# Mutating a minibinder against the molybdopterin synthase sulfur carrier subunit

The target is the molybdopterin synthase sulfur carrier subunit from Alphaproteobacteria.

Target sequence: MKITLKFYSSLSDFLPDDAKKNVGEMDFADNASAQDVVNRLGIAMKMVHLTLVNGVYVAPSDLAAQALKEGDTLAMWPPLAGG

Starting binder: GKYLSPKEALKFIEEVVKESEEVKKVFEKAKKEAEEYPSMTEAEKLYFIIDELMKFKAKKGVVVEWSEIVDKNGKVSKKGILKLLKQ

Co-folded model of the target and the binder:
């Protein structure tokens, strides 16, 4: 399934090289969760503070329960202090 | 109420920033920059703007965490916004 990634601030560094501005696309397995995306990209959990799936807030503790679908958008912001 | 939808929160922030020309300029710049991003929802636009205000305020020594701003349902705390902008 194809997922749109919108990573803001320092998280934009984790996007694929062909991303434009803060938006990239990647293919994931059909049963992938938001946590699976974070893990695959090597994003430390301390860098995950605000997450939206299709504009709906998902707490960091709920990422593993958040199943993704074809065409979903995952937006993420890091903590203010980088920590 | 104490918690606002994304649209209500944006309107509330507009009113609060009127008290400081410096903060108002940051808010207006962030609003304009958000329009340049593809496919932003109302919530994404709001959170982009709040993030820009948080970064600006952090340079001034005012640090407010996202957990003080947004609840588990994506609603925005009026108290959190005031803590951020009224210091």
């Amino acid at each position: 399934m194809k997922i749109t990634l919108k990573f803001y601030s320092s998280l934009s560094d984790f996007l694929p090289d062909d991303a434009k501005k803060n938006v990239g696309e990647m293919d994931f397995a059909d049963n992938a969760s938001a946590q699976d995306v974070v893990n695959r990209l090597g994003i430390a959990m301390k860098m995950v503070h605000l997450t939206l799936v299709n504009g709906v807030y998902v707490a960091p503790s709920d990422l593993a329960a958040q199943a993704l679908k074809e065409g979903d958008t995952l937006a993420m912001w890091p903590p203010l202090a980088g920590g | 109420g104490k918690y606002l939808s994304p649209k209500e929160a944006l309107k509330f922030i507009e009113e609060v920033v009127k008290e400081s020309e410096e903060v108002k300029k940051v808010f207006e710049k962030a609003k304009k920059e958000a329009e340049e991003y593809p496919s932003m929802t109302e919530a994404e636009k709001l959170y982009f703007i709040i993030d820009e205000l948080m970064k600006f305020k952090a340079k001034k020594g005012v640090v407010v965490e996202w957990s003080e701003i947004v609840d588990k349902n994506g609603k925005v705390s009026k108290k959190g916004i005031l803590k951020l902008l009224k210091q």

Every structure and binding outcome here comes from a computed prediction rather than a measurement.

## Step 1: p.Phe48Ile/p.Ala58Trp

Q: In binder helix 3, Phe48 rests against target Tyr8, while Ala58 has no stable contact. Is predicted binding better after p.Phe48Ile/p.Ala58Trp?

A: No, it's worse, and the starting binder remains the parent sequence. The complex cannot be modelled reliably, and neither mutation can be blamed alone.

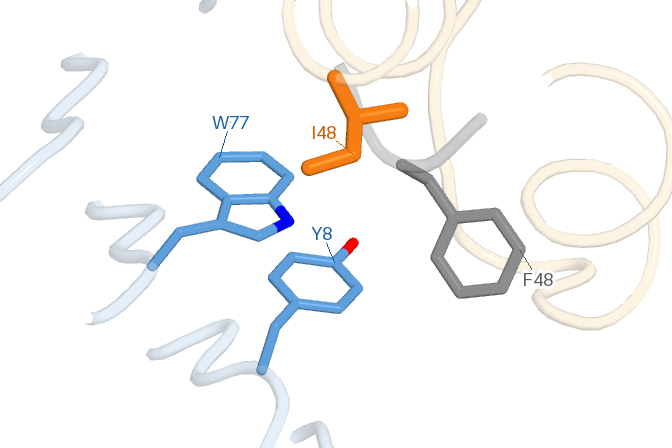
The p.Phe48Ile site, with the old side chain gray, the new one orange, and target Tyr8 and Trp77 blue. The close-ups each come from a single predicted structure, whose polar contacts are dashed; the discussion ignores those that don't recur across predictions.

## Step 2: p.Glu52His

Q: Binder Glu52, in helix 3, makes no lasting target contact. Does p.Glu52His disrupt association?

A: No, predicted association is promoted, and the mutation is kept. His52 lies against target Leu80, which probably suits a ring better than a carboxylate. Binder Ser39 also gains a hydrogen bond to target Asn22, and binder Met40 reaches target Trp77.

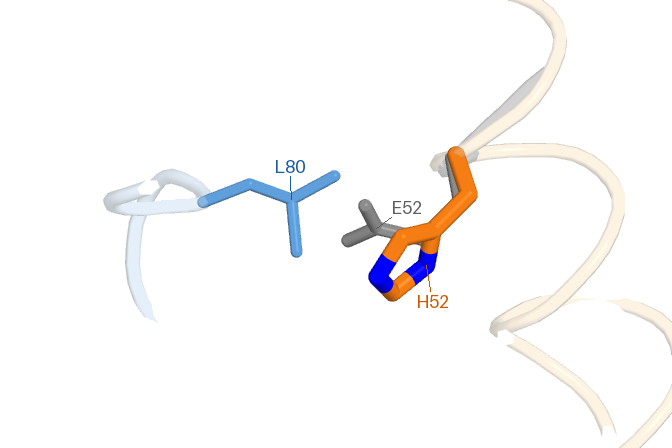
The p.Glu52His site with target Leu80, the old binder overlaid on the new pose.

## Step 3: p.Ser67Asn

Q: Binder loop residue Ser67 has no consistent partner on the target. What happens to binding with p.Ser67Asn?

A: It likely stays put, so the parent sequence stands. Asn67 finds no partner either. Binder Asp51 meets target Leu80 and the newly gained Ser39 and Met40 contacts disappear, with little apparent net effect.

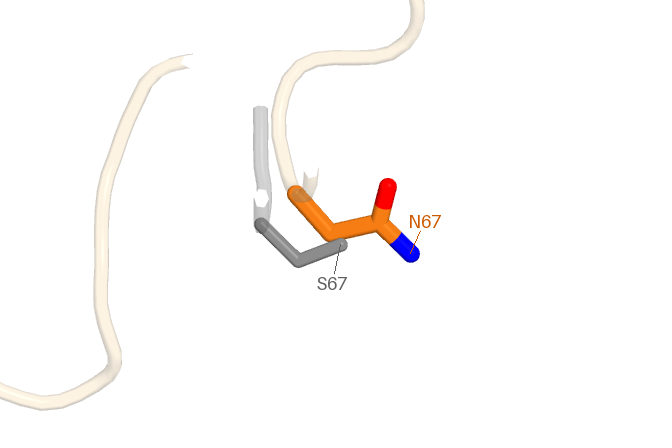
The p.Ser67Asn site, with no target residue near enough to draw.

## Step 4: p.Lys55His

Q: Binder Lys55, in helix 3, leans on target Leu80 and hydrogen-bonds to its backbone. Is p.Lys55His enhancing, neutral or detrimental for predicted affinity?

A: Enhancing, and it is carried forward. His55 touches target Leu80 and Gly83, and binder Asp51 meets target Leu50. The ring's fit against this loop may outweigh losing both the backbone hydrogen bond and the one from binder Ser39 to target Asn22.

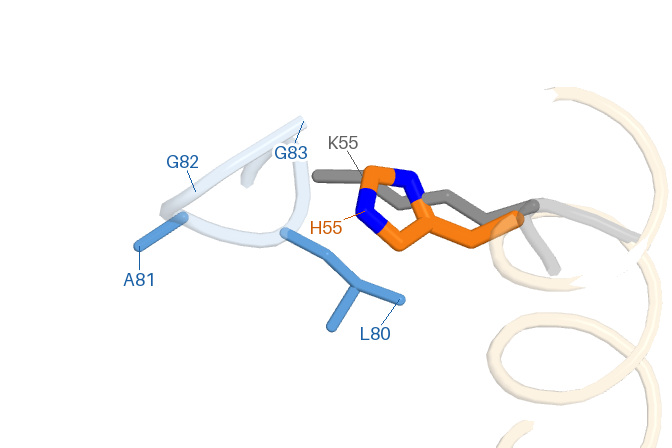
The p.Lys55His site with target Leu80, Ala81, Gly82 and Gly83.

## Step 5: p.Trp66Met

Q: Binder loop residue Trp66 covers target Leu50 and Tyr57. Is binding better after p.Trp66Met, or not?

A: Better, the prediction says, and Met66 joins the parent sequence. It retains only the Tyr57 contact, and binder Asp51 also leaves Leu50. A slimmer, flexible side chain may settle more easily here, though the contacts alone don't explain the gain.

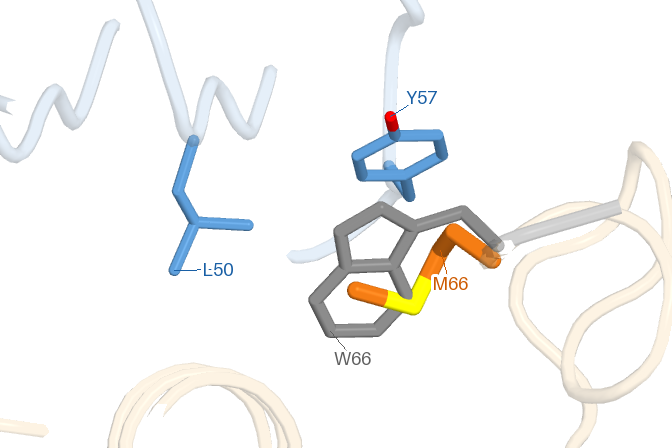
The p.Trp66Met site with target Leu50 and Tyr57.

## Step 6: p.Met40Ser

Q: Binder loop residue Met40 sits against target Tyr8. Does p.Met40Ser disrupt association?

A: No, modelled association is essentially unaffected, and Met40 stays. Ser40 hydrogen-bonds to Tyr8, and binder His55 to the backbone of target Ala81. These polar contacts may offset the lost packing.

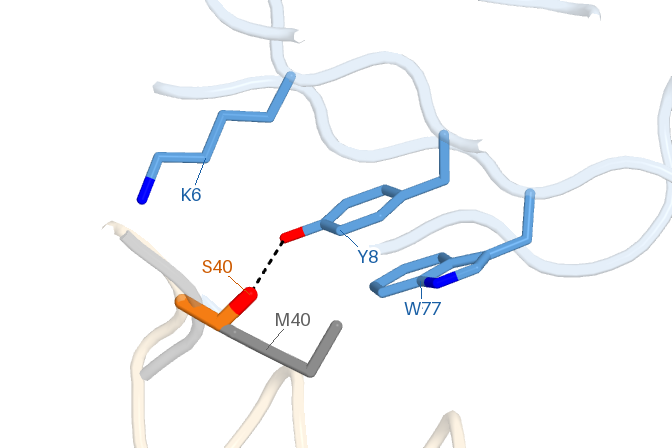
The p.Met40Ser site with target Lys6, Tyr8 and Trp77.

## Step 7: p.Lys72Arg

Q: Binder loop residue Lys72 only grazes target Val56. What happens to binding in the p.Lys72Arg variant?

A: It is expected to hold level, and the mutation is dropped. Arg72 makes no stable contact, so exchanging positive side chains at this fringe probably matters little.

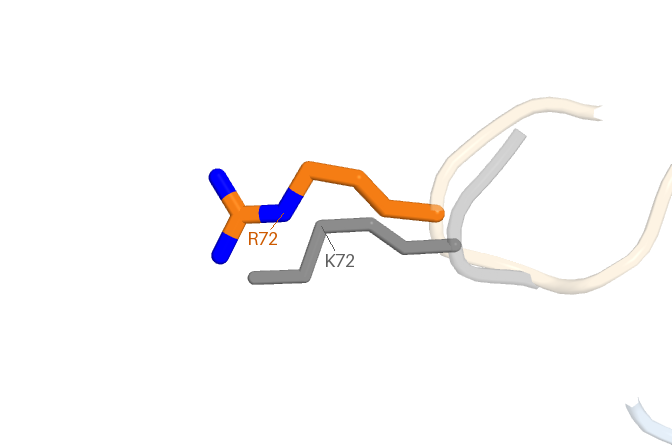
The p.Lys72Arg site, with no target residue in drawing range.

## Step 8: p.Asp51Leu

Q: Binder Asp51, in helix 3, touches target His49 and hydrogen-bonds to it. Is p.Asp51Leu enhancing, neutral or detrimental?

A: Detrimental to predicted affinity, so Asp51 remains. Leu51 contacts target His49, Leu50 and Leu80, but its side chain cannot hydrogen-bond. That polar link seems worth more than added hydrophobic contact.

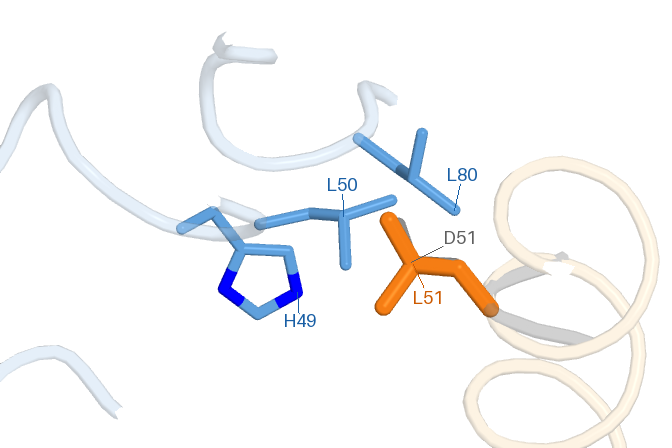
The p.Asp51Leu site with target His49, Leu50 and Leu80.

## Step 9: p.Glu44Ser

Q: Binder Glu44, in helix 3, nestles among target Lys6, Leu52, Ala75 and Trp77, forming a salt bridge with Lys6 and a hydrogen bond to target Tyr8. Is predicted binding better after p.Glu44Ser?

A: No, it's far worse, and the parent sequence is retained. No dependable binding arrangement emerges. Serine lacks the charge and is probably too short to reach these partners.

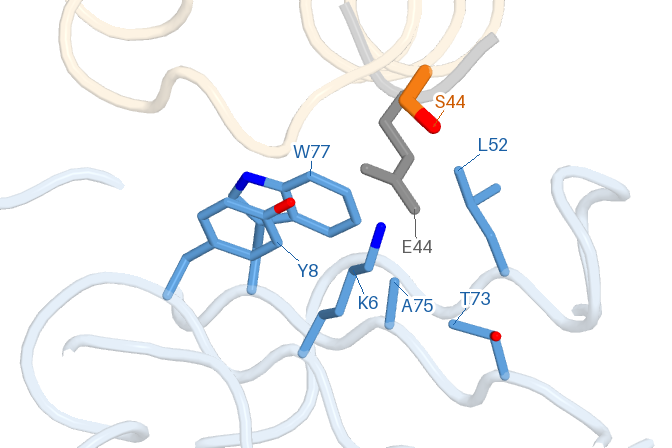
The p.Glu44Ser site with target Lys6, Tyr8, Leu52, Thr73, Ala75 and Trp77.

## Step 10: p.Ala43Leu

Q: Binder Ala43, in helix 3, brushes target Leu52 and Gly55. Does p.Ala43Leu disrupt association?

A: Yes, predicted association is severely disrupted, and Ala43 stays. Leu43 presses on Gly55, while binder Glu44 loses touch with target Ala75. The extra bulk may prop the helix away from the target.

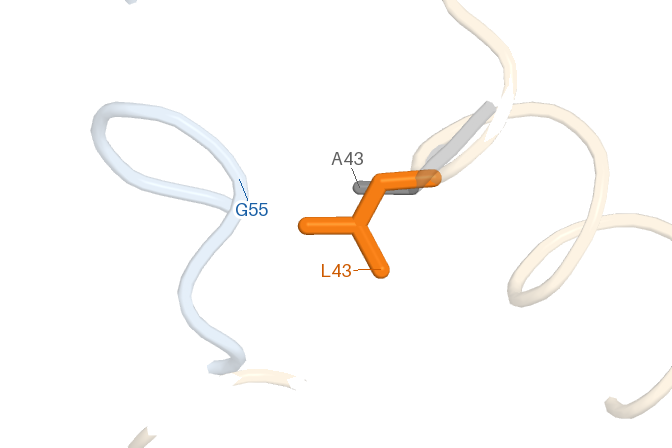
The p.Ala43Leu site with target Gly55.

## Step 11: p.Phe48Tyr

Q: Binder Phe48, in helix 3, now lies against target Trp77. What happens to binding with p.Phe48Tyr?

A: It likely goes down, and the mutation is discarded. Tyr48 still meets Trp77, so the contacts give no explanation. Possibly the longer side chain is harder to accommodate.

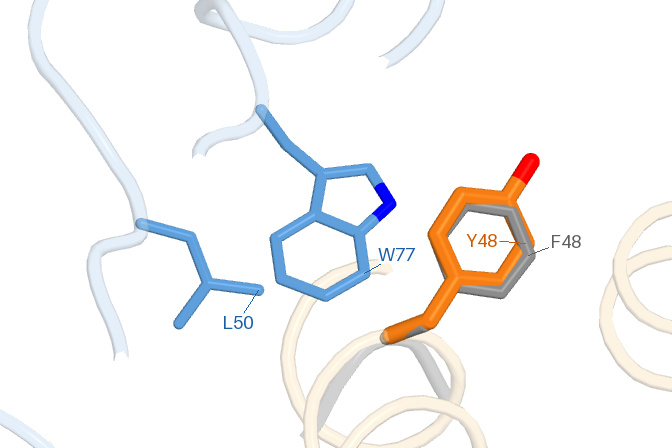
The p.Phe48Tyr site with target Leu50 and Trp77.

## Step 12: p.Met66Leu

Q: Binder loop residue Met66 touches target Tyr57. Does p.Met66Leu count as enhancing, neutral or detrimental?

A: Detrimental to computed affinity, so Met66 is retained. Leu66 has the same partner, but its branched shape may follow the ring less well than flexible methionine.

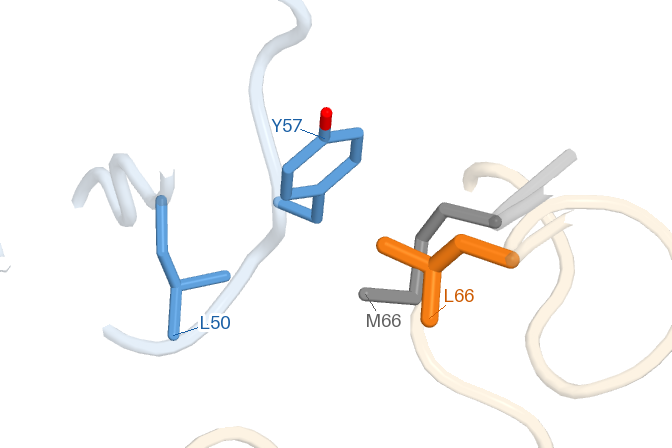
The p.Met66Leu site with target Leu50 and Tyr57.

## Step 13: p.Asp71Ala/p.Lys86Leu

Q: Neither Asp71, in a binder loop, nor Lys86, in binder helix 4, engages the target steadily. Is predicted binding better after p.Asp71Ala/p.Lys86Leu?

A: Better, yes, and both enter the parent sequence. Neither new residue makes a lasting contact, but binder Val70 now meets target Tyr57. The benefit may be indirect, through loop positioning, and cannot be assigned to either mutation.

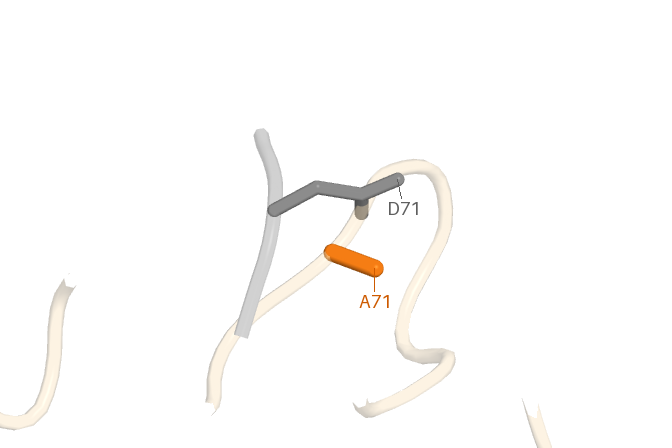
The p.Asp71Ala site, with no target residue close enough to show.

## Step 14: p.Met40Gln/p.Val70Phe

Q: Binder loop residues Met40 and Val70 rest on target Tyr8 and Tyr57, respectively. Does p.Met40Gln/p.Val70Phe disrupt association?

A: Yes, modelled association suffers greatly, and neither is kept. Gln40 stays on Tyr8, but Phe70 leaves Tyr57. Binder Ala43 and Glu44 lose packing against target Gly55 and Lys6, respectively, although binder Tyr37 gains a hydrogen bond to the backbone of target Ser9. The interface may have shifted, through either mutation or both.

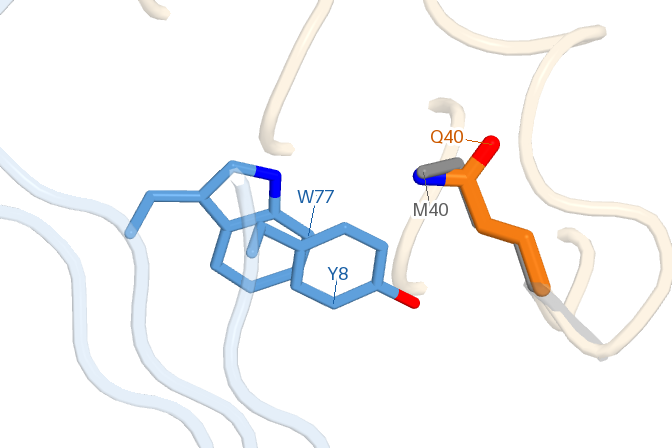
The p.Met40Gln site with target Tyr8 and Trp77.

## Step 15: p.Glu44Leu/p.Asp51Asn

Q: In binder helix 3, Glu44 makes polar links to target Lys6 and Tyr8, and Asp51 to target His49. What happens to binding with p.Glu44Leu/p.Asp51Asn?

A: It likely falls sharply, so the parent sequence stands. The binder cannot be placed reliably. Step 9 makes the loss of Glu44 a plausible cause, but Asn51 is untested alone.

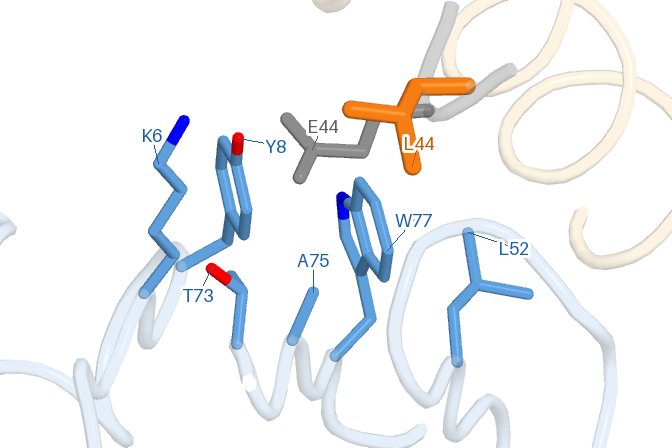
The p.Glu44Leu site with target Lys6, Tyr8, Leu52, Thr73, Ala75 and Trp77.

## Step 16: p.Tyr47Trp

Q: Binder Tyr47, in helix 3, spans target Leu50, Leu52 and Tyr57. Is p.Tyr47Trp enhancing, neutral or detrimental?

A: About neutral for predicted affinity, and Tyr47 stays. Trp47 covers the same residues, while binder Met40 reaches target Trp77. This hydrophobic patch apparently accepts either aromatic side chain.

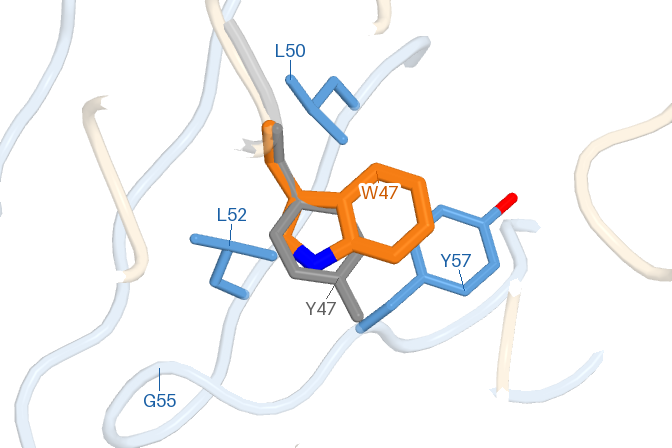
The p.Tyr47Trp site with target Leu50, Leu52, Gly55 and Tyr57.

## Step 17: p.Phe48Ser

Q: Binder Phe48 still abuts target Trp77 from helix 3. Is binding better after p.Phe48Ser, or not?

A: It is predicted to be better, and the mutation is adopted. Ser48 maintains the Trp77 contact with much less bulk, which may relieve crowding beside the target's large ring.

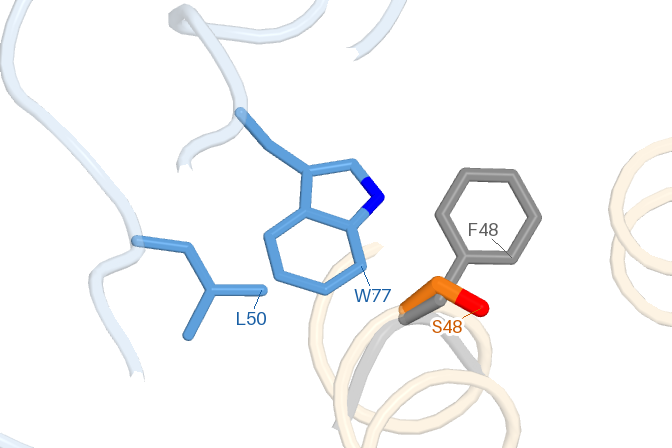
The p.Phe48Ser site with target Leu50 and Trp77.

## The resulting binder

The best design carries p.Phe48Ser/p.Glu52His/p.Lys55His/p.Trp66Met/p.Asp71Ala/p.Lys86Leu. Its interface is modelled with confidence, and its predicted binding is far better than the starting binder's.

Final sequence: GKYLSPKEALKFIEEVVKESEEVKKVFEKAKKEAEEYPSMTEAEKLYSIIDHLMHFKAKKGVVVEMSEIVAKNGKVSKKGILKLLLQ

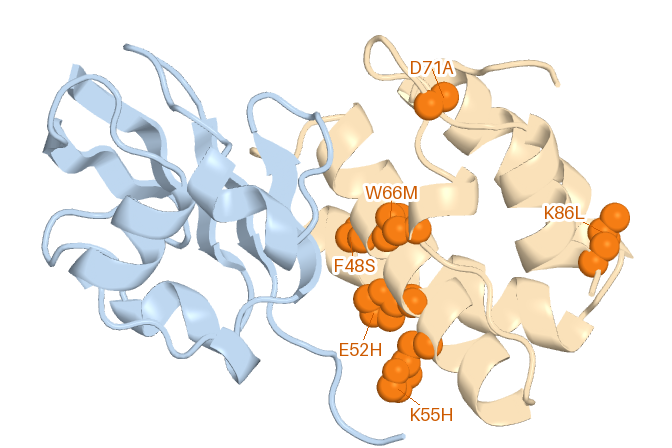
The whole final complex, with the target pale blue, the binder pale orange and the mutated side chains as orange spheres.

## What this target wants

The predictions favor an interface built on binder helix 3. Glu44 appears to anchor it, pairing with target Lys6 and hydrogen-bonding to target Tyr8. Around it, they favor small binder residues at 43 and 48, an aromatic at 47 over target Leu50, Leu52 and Tyr57, and aspartate at 51 for target His49. Histidines at binder positions 52 and 55 suit target Leu80.

In the binder's loops, the favored design places flexible Met66 and compact Val70 against target Tyr57. Binder Tyr37 and Met40 meet target Tyr8, with serine serving about as well at 40.

The predictions argue against replacing binder Glu44, against leucine at 43, 51 or 66, and against tyrosine at 48. The pairs p.Phe48Ile/p.Ala58Trp and p.Met40Gln/p.Val70Phe also fare poorly. Overall, they favor close fit and preserved polar anchors over extra hydrophobic bulk.